# Side-chain swaps in a minibinder against a DUF3168 protein

The target was a DUF3168 domain-containing protein from Alphaproteobacteria.

Target sequence: MELEVQKALRARLIGQSAVSELVPAAHILDTNQRPTPKPSIILGESQSVDEGTSIHRTRTRIFHTLHIWAREASLERAKAIGGAVRAAIATGRLELPQGLHCADLLVTSQRYMRDPDGEHSHGVLTVEILVTEARP

Starting binder: HFEVRYRNVAPRLRRFLERLIRRMRRRMRRKGVFDVDIDVRQRGRILEIEIIVRRDGRVRRYRFNFFGINVNDAYFYRVLENRMNGFVDHSL

However plausible they look, the structures and binding effects below were computed, and none was measured.

## 1. R61L/F66L

Both swaps fell in the binder's fourth strand, where Arg61 grazed target Ser48, Val49 and Asp50, and Phe66 rested against target Glu45. The pair was predicted to be strongly deleterious, so the starting design remained the parent. No reliable binding mode emerged. Leucine removed a charge at one site and a ring at the other, and either loss could have mattered.

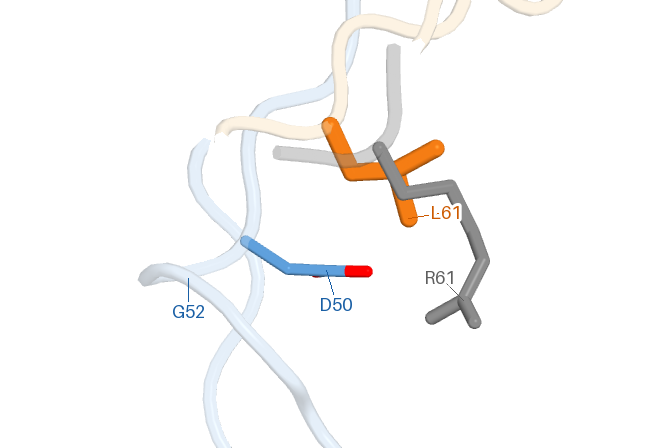
R61L near target Asp50 and Gly52, with the old side chain in gray, the new one in orange and target residues in blue. These views use one predicted model apiece and draw its polar contacts as dashes; only those that persist from model to model count as bonds in the text.

## 2. D73E/A74Q

Binder Asp73, in a loop, lightly contacted target Asn32, Gln33 and Arg34, while Ala74 in the second helix had no consistent partner on the target. The predicted effect was sharply negative, and both swaps were dropped. The binder's placement became uncertain, which such sparse original contacts did not explain.

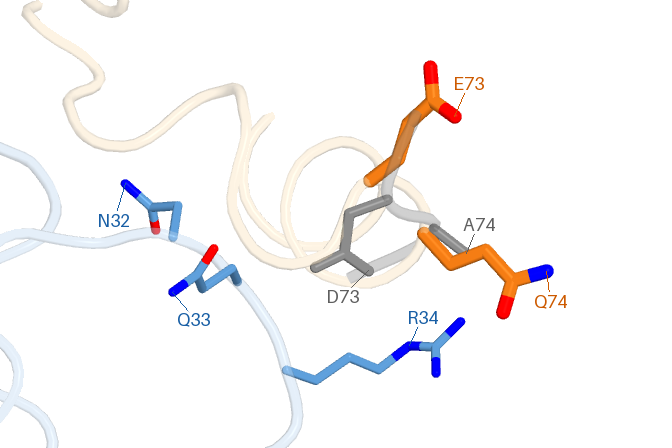
D73E/A74Q overlaid on the parent's pose, beside target Asn32, Gln33 and Arg34.

## 3. R63E

Arg63, on the binder's fourth strand, formed a salt bridge with target Glu2 and paired its backbone with target Ser48. Reversing its charge was expected to reduce affinity greatly, and arginine was kept. There was no trustworthy complex to inspect, but glutamate probably turned the attraction to Glu2 into repulsion.

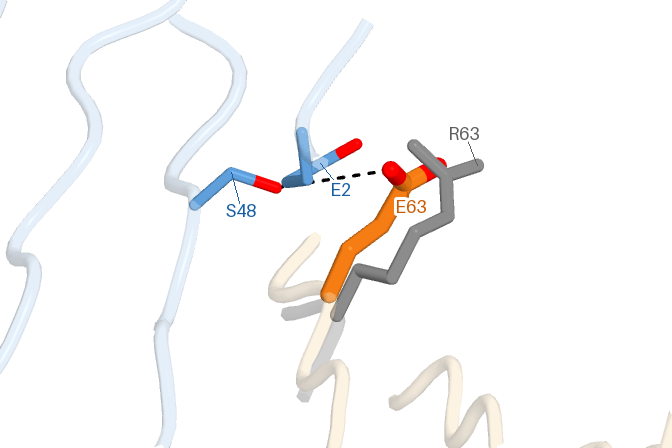
R63E with target Glu2 and Ser48.

## 4. R61S

This variant changed only binder Arg61, which skimmed target Ser48, Val49 and Asp50. The result was a predicted loss, so the parent stood. Serine made similarly faint contact with the same residues. Because charges attract over a distance, arginine may have been helping through Asp50 even without close packing.

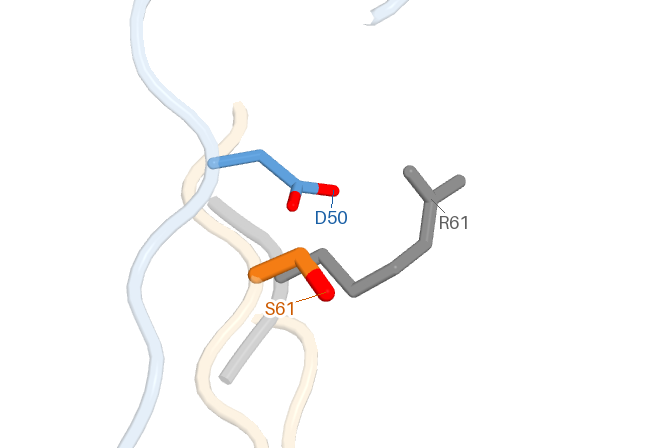
R61S next to target Asp50.

## 5. R63N/D73R

Asparagine replaced binder Arg63, the salt-bridge partner of target Glu2, and arginine replaced Asp73 at the edge of the target's Asn32 to Arg34 loop. A large predicted loss ruled the pair out. No dependable pose was found. The missing bridge and a new positive charge near target Arg34 were both possible causes.

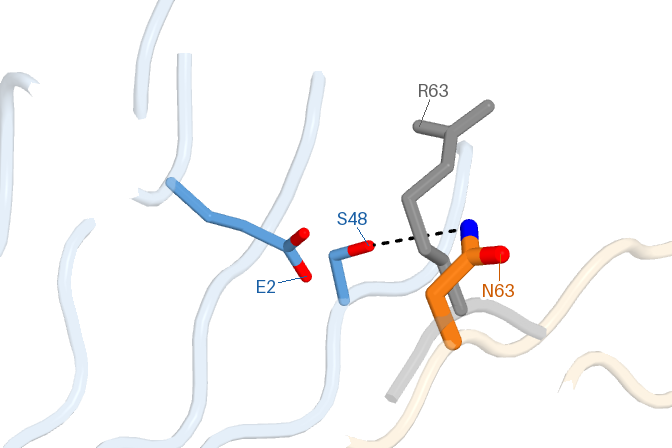
R63N with target Glu2 and Ser48.

## 6. D73Y

Binder Asp73, loosely touching target Asn32, Gln33 and Arg34, was changed alone to tyrosine. This was predicted to be highly deleterious and was not kept. The binder could not be placed with confidence. Aspartate evidently mattered more than its contacts suggested, perhaps because a short acidic side chain suited both the loop's shape and nearby Arg34.

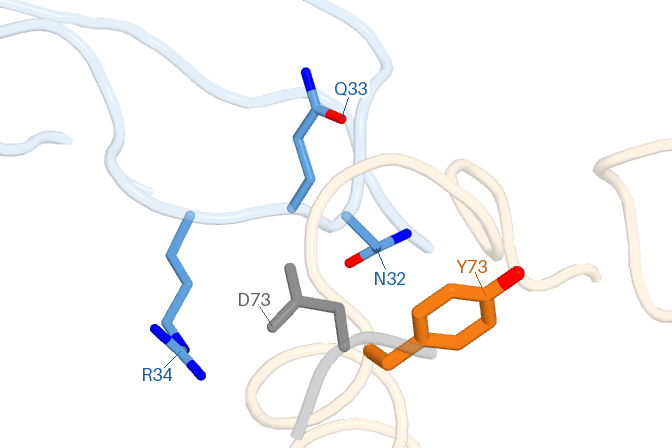
D73Y superimposed on the parent's pose, with target Asn32, Gln33 and Arg34.

## 7. F67N

Phe67, on the binder's fourth strand, lay against target Glu2, Leu3, Gln6 and Gly44, and its backbone hydrogen-bonded to target Asn32 and Gly44. Asparagine here was expected to reduce affinity severely, so it was discarded. No convincing pose remained. This parent probably relied on the ring's broad packing surface, which a small amide could not supply.

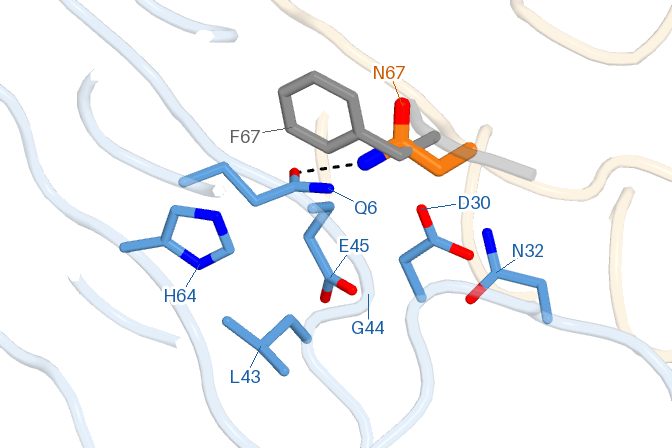
F67N among target Gln6, Asp30, Asn32, Leu43, Gly44, Glu45 and His64.

## 8. G68Q/D73Q

Two binder loop residues became glutamine: Gly68, which shared a backbone hydrogen bond with target Asn32, and Asp73, which brushed the same target loop. The predicted effect was strongly negative, and the parent was retained. The binding geometry was unresolved. Glycine may have allowed a backbone turn that glutamine resisted, although losing Asp73 could also have accounted for the result.

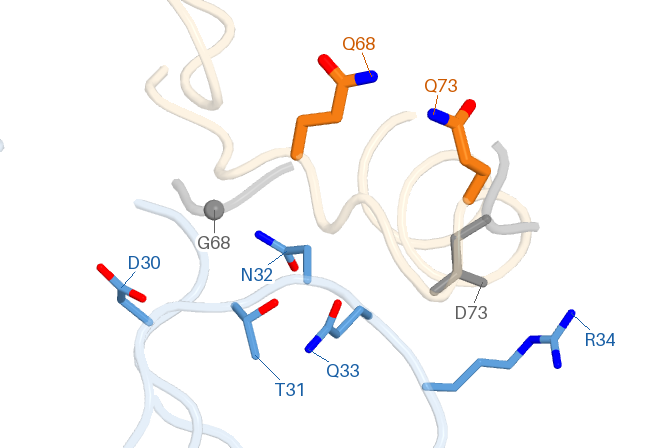
G68Q/D73Q laid over the parent's pose, alongside target Asp30 through Arg34.

## 9. R63M/S91E

Binder Arg63 bridged to target Glu2, whereas Ser91, late in the second helix, only just reached target Gln47. Swapping both brought a steep predicted loss, and neither swap was carried on. The model gave no firm placement. Methionine kept much of arginine's length without its charge, consistent with a need for the salt bridge, but the effect of S91E could not be separated.

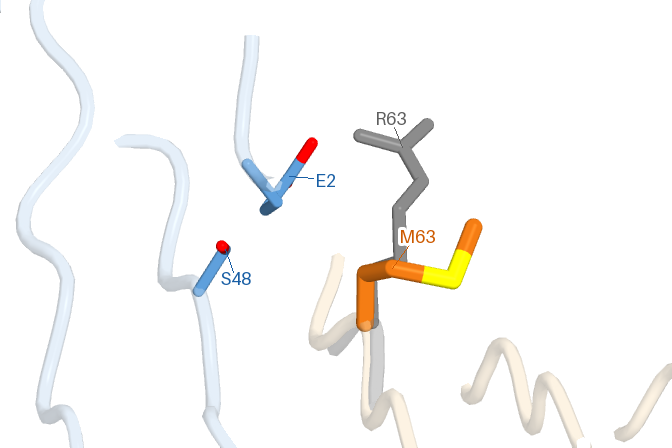
R63M beside target Glu2 and Ser48.

## 10. R63L/F67H

This variant altered binder Arg63, paired with target Glu2, and binder Phe67, which covered target Glu2, Leu3, Gln6 and Gly44. It was predicted to be very deleterious and was set aside. With no credible complex, the cause was uncertain: leucine could not form the salt bridge, and histidine offered a smaller, more polar ring.

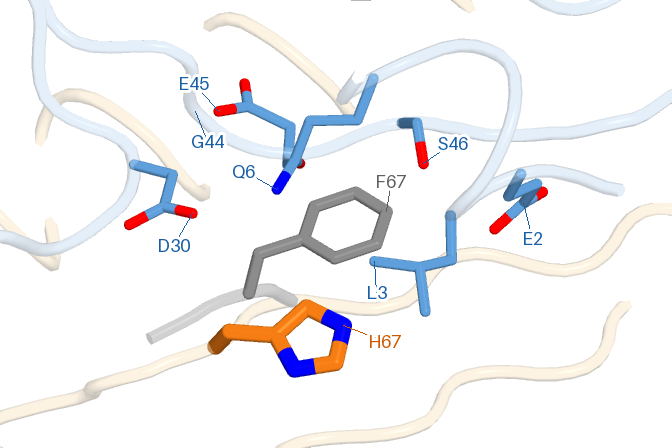
F67H with target Glu2, Leu3, Gln6, Asp30 and Gly44 through Ser46.

## 11. F87L

Phe87, in the binder's second helix, made marginal contact with target Gln47. Leucine was predicted to be neutral, which left the parent in place. Leu87 touched Gln47 just as lightly, suggesting that the ring was dispensable. Elsewhere, binder Tyr75 met target Trp69, binder Val79 met target Glu45, and binder Phe67 gained a backbone-to-backbone hydrogen bond with target Asn32, all without a clear net benefit.

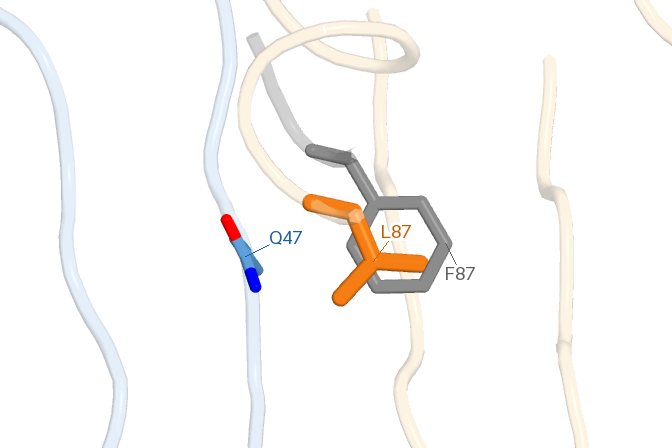
F87L next to target Gln47.

## 12. F67A

Alanine removed the ring that binder Phe67 pressed against target Glu2, Leu3, Gln6 and Gly44. The predicted effect was heavily negative, so phenylalanine stayed. No well-defined pose was obtained. Since alanine could in principle make the same backbone hydrogen bonds, lost side-chain packing was the likelier problem in this parent.

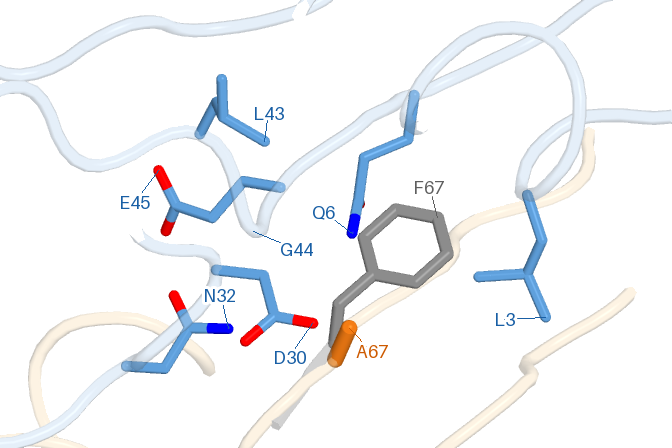
F67A among target Leu3, Gln6, Asp30, Asn32 and Leu43 through Glu45.

## 13. Y75W

Tyr75, in the binder's second helix, leaned on target Arg34. Tryptophan was expected to enhance affinity, and this variant became the parent. Trp75 kept the Arg34 contact and also reached target Asn32, Gln33 and Trp69. In the binder's loop, Gly68 gained a backbone hydrogen bond with target Asp30, and Asn70 both packed against and hydrogen-bonded to target Gln33. The larger ring probably covered this patch more fully and helped the two loops settle together.

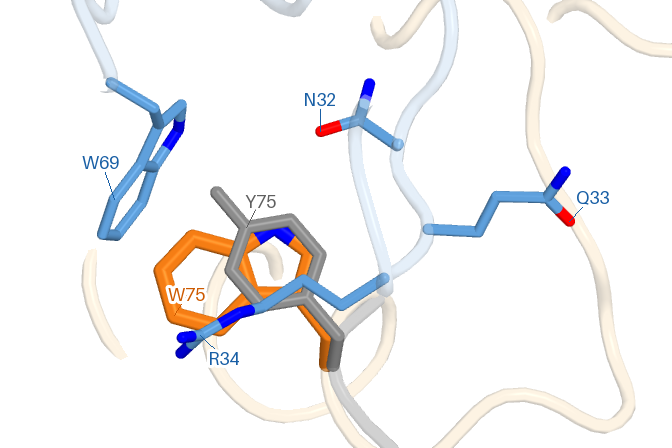
Y75W with target Asn32, Gln33, Arg34 and Trp69.

## 14. F67S/R83H

In the new parent, binder Phe67 contacted target Glu2, Leu3, Gln6, Gly44, Glu45 and His64. Binder Arg83, on the second helix, lay against target Glu45 and Thr65, with a salt bridge to the first and a hydrogen bond to the second. The pair was predicted to be roughly neutral and was not adopted.

Ser67 kept the backbone pairing with Gly44 and hydrogen-bonded to target Gln6 and the backbone of target Asp30. His83 touched and hydrogen-bonded to Glu45. Binder Ser91 gained a hydrogen bond to target Gln47, and binder Arg78 no longer sat close to the like charge of target Arg34, though binder Gly68 lost its bond to Asp30. The new polar contacts, or the support of Trp75, may explain why losing the ring was tolerated this time.

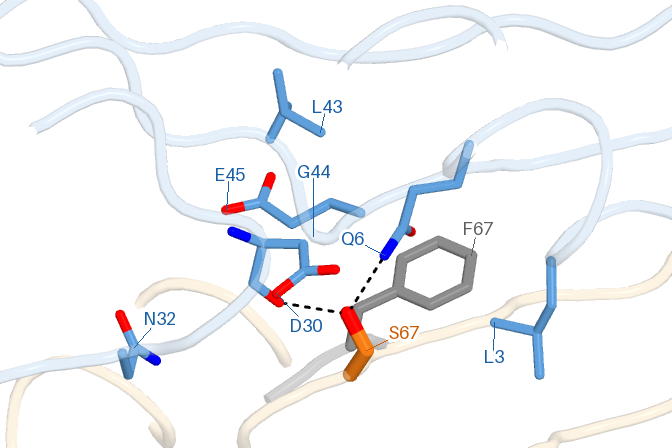
F67S among target Leu3, Gln6, Asp30, Asn32 and Leu43 through Glu45.

## 15. F67W/R83Q

The same binder residues were swapped again: Phe67, nestled between the target's helix and its Gly44 region, and Arg83, which engaged target Glu45 and Thr65. The predicted effect was positive, and both swaps joined Y75W in the parent.

Trp67 spread across target Glu2, Leu3, Gln6, Glu45, Ser46 and His64, with backbone hydrogen bonds to target Asn32 and Gly44. Gln83 retained only the packing against Glu45. Binder Gly68 and Ser91 gained hydrogen bonds to target Thr31 and Gln47, respectively, while binder Ile46 lost touch with Leu3. The indole plausibly filled the site better, but neither swap was tested alone.

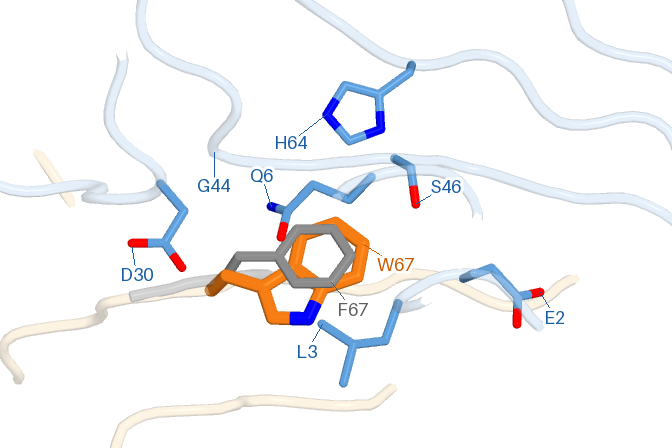
F67W with target Glu2, Leu3, Gln6, Asp30, Gly44, Ser46 and His64.

## 16. F64L/Q83L

Phe64, on the binder's fourth strand, sat against target Gln47, and binder Gln83 against target Glu45. The double swap was predicted to be beneficial and was kept. Each leucine held its predecessor's partner, and binder Gly68 lost its hydrogen bond to target Thr31, so the contacts did not explain the gain. Leucine may have improved the fit between the binder's own helix and sheet.

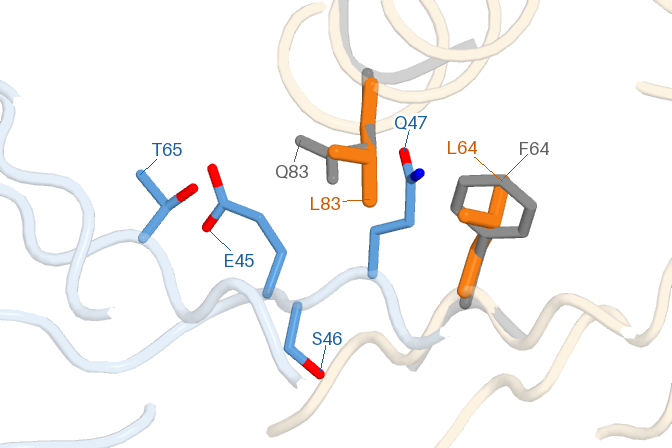
F64L/Q83L beside target Glu45, Ser46, Gln47 and Thr65.

## The resulting design

The best design carried F64L/F67W/Y75W/R83L, a large predicted gain over the start, and its interface was modelled with confidence.

Final binder: HFEVRYRNVAPRLRRFLERLIRRMRRRMRRKGVFDVDIDVRQRGRILEIEIIVRRDGRVRRYRLNFWGINVNDAWFYRVLENLMNGFVDHSL

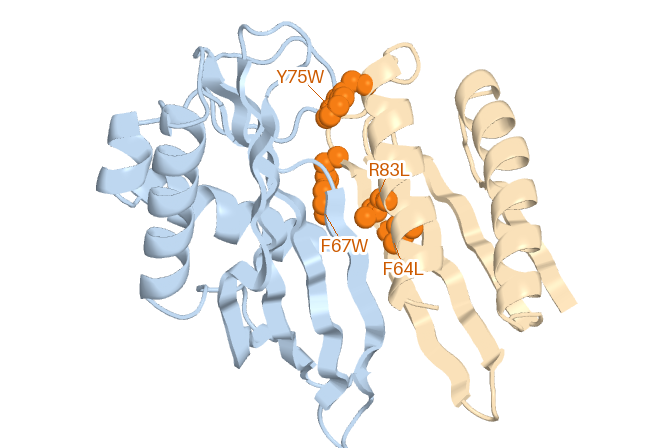
The whole final complex, with the target in pale blue, the binder in pale orange and side chains that differ from the start as orange spheres.

## What this target wants from a binder

The predictions favored a binder strand, spanning positions 61 to 67, whose backbone paired with the target from Gly44 to Asp50. Arginine was preferred at binder positions 61 and 63, facing acidic residues: in the final model both formed salt bridges with target Asp50, and Arg63 also with target Glu2.

Large aromatics were favored at binder position 75, against target Gln33, Arg34 and Trp69, and at position 67, against target Leu3, Gln6 and His64. Only Y75W earned its predicted gain in isolation. Leucines at binder positions 64 and 83 were favored as a pair, with no need for a salt bridge to target Glu45, and position 87 accepted phenylalanine or leucine.

The predictions argued against removing the charge from binder Arg61 or Arg63, replacing binder Asp73 despite its modest contacts, or shrinking position 67 without compensating interactions. Binder Phe66 and Gly68 also looked safest unchanged, although each was only altered alongside another suspect swap.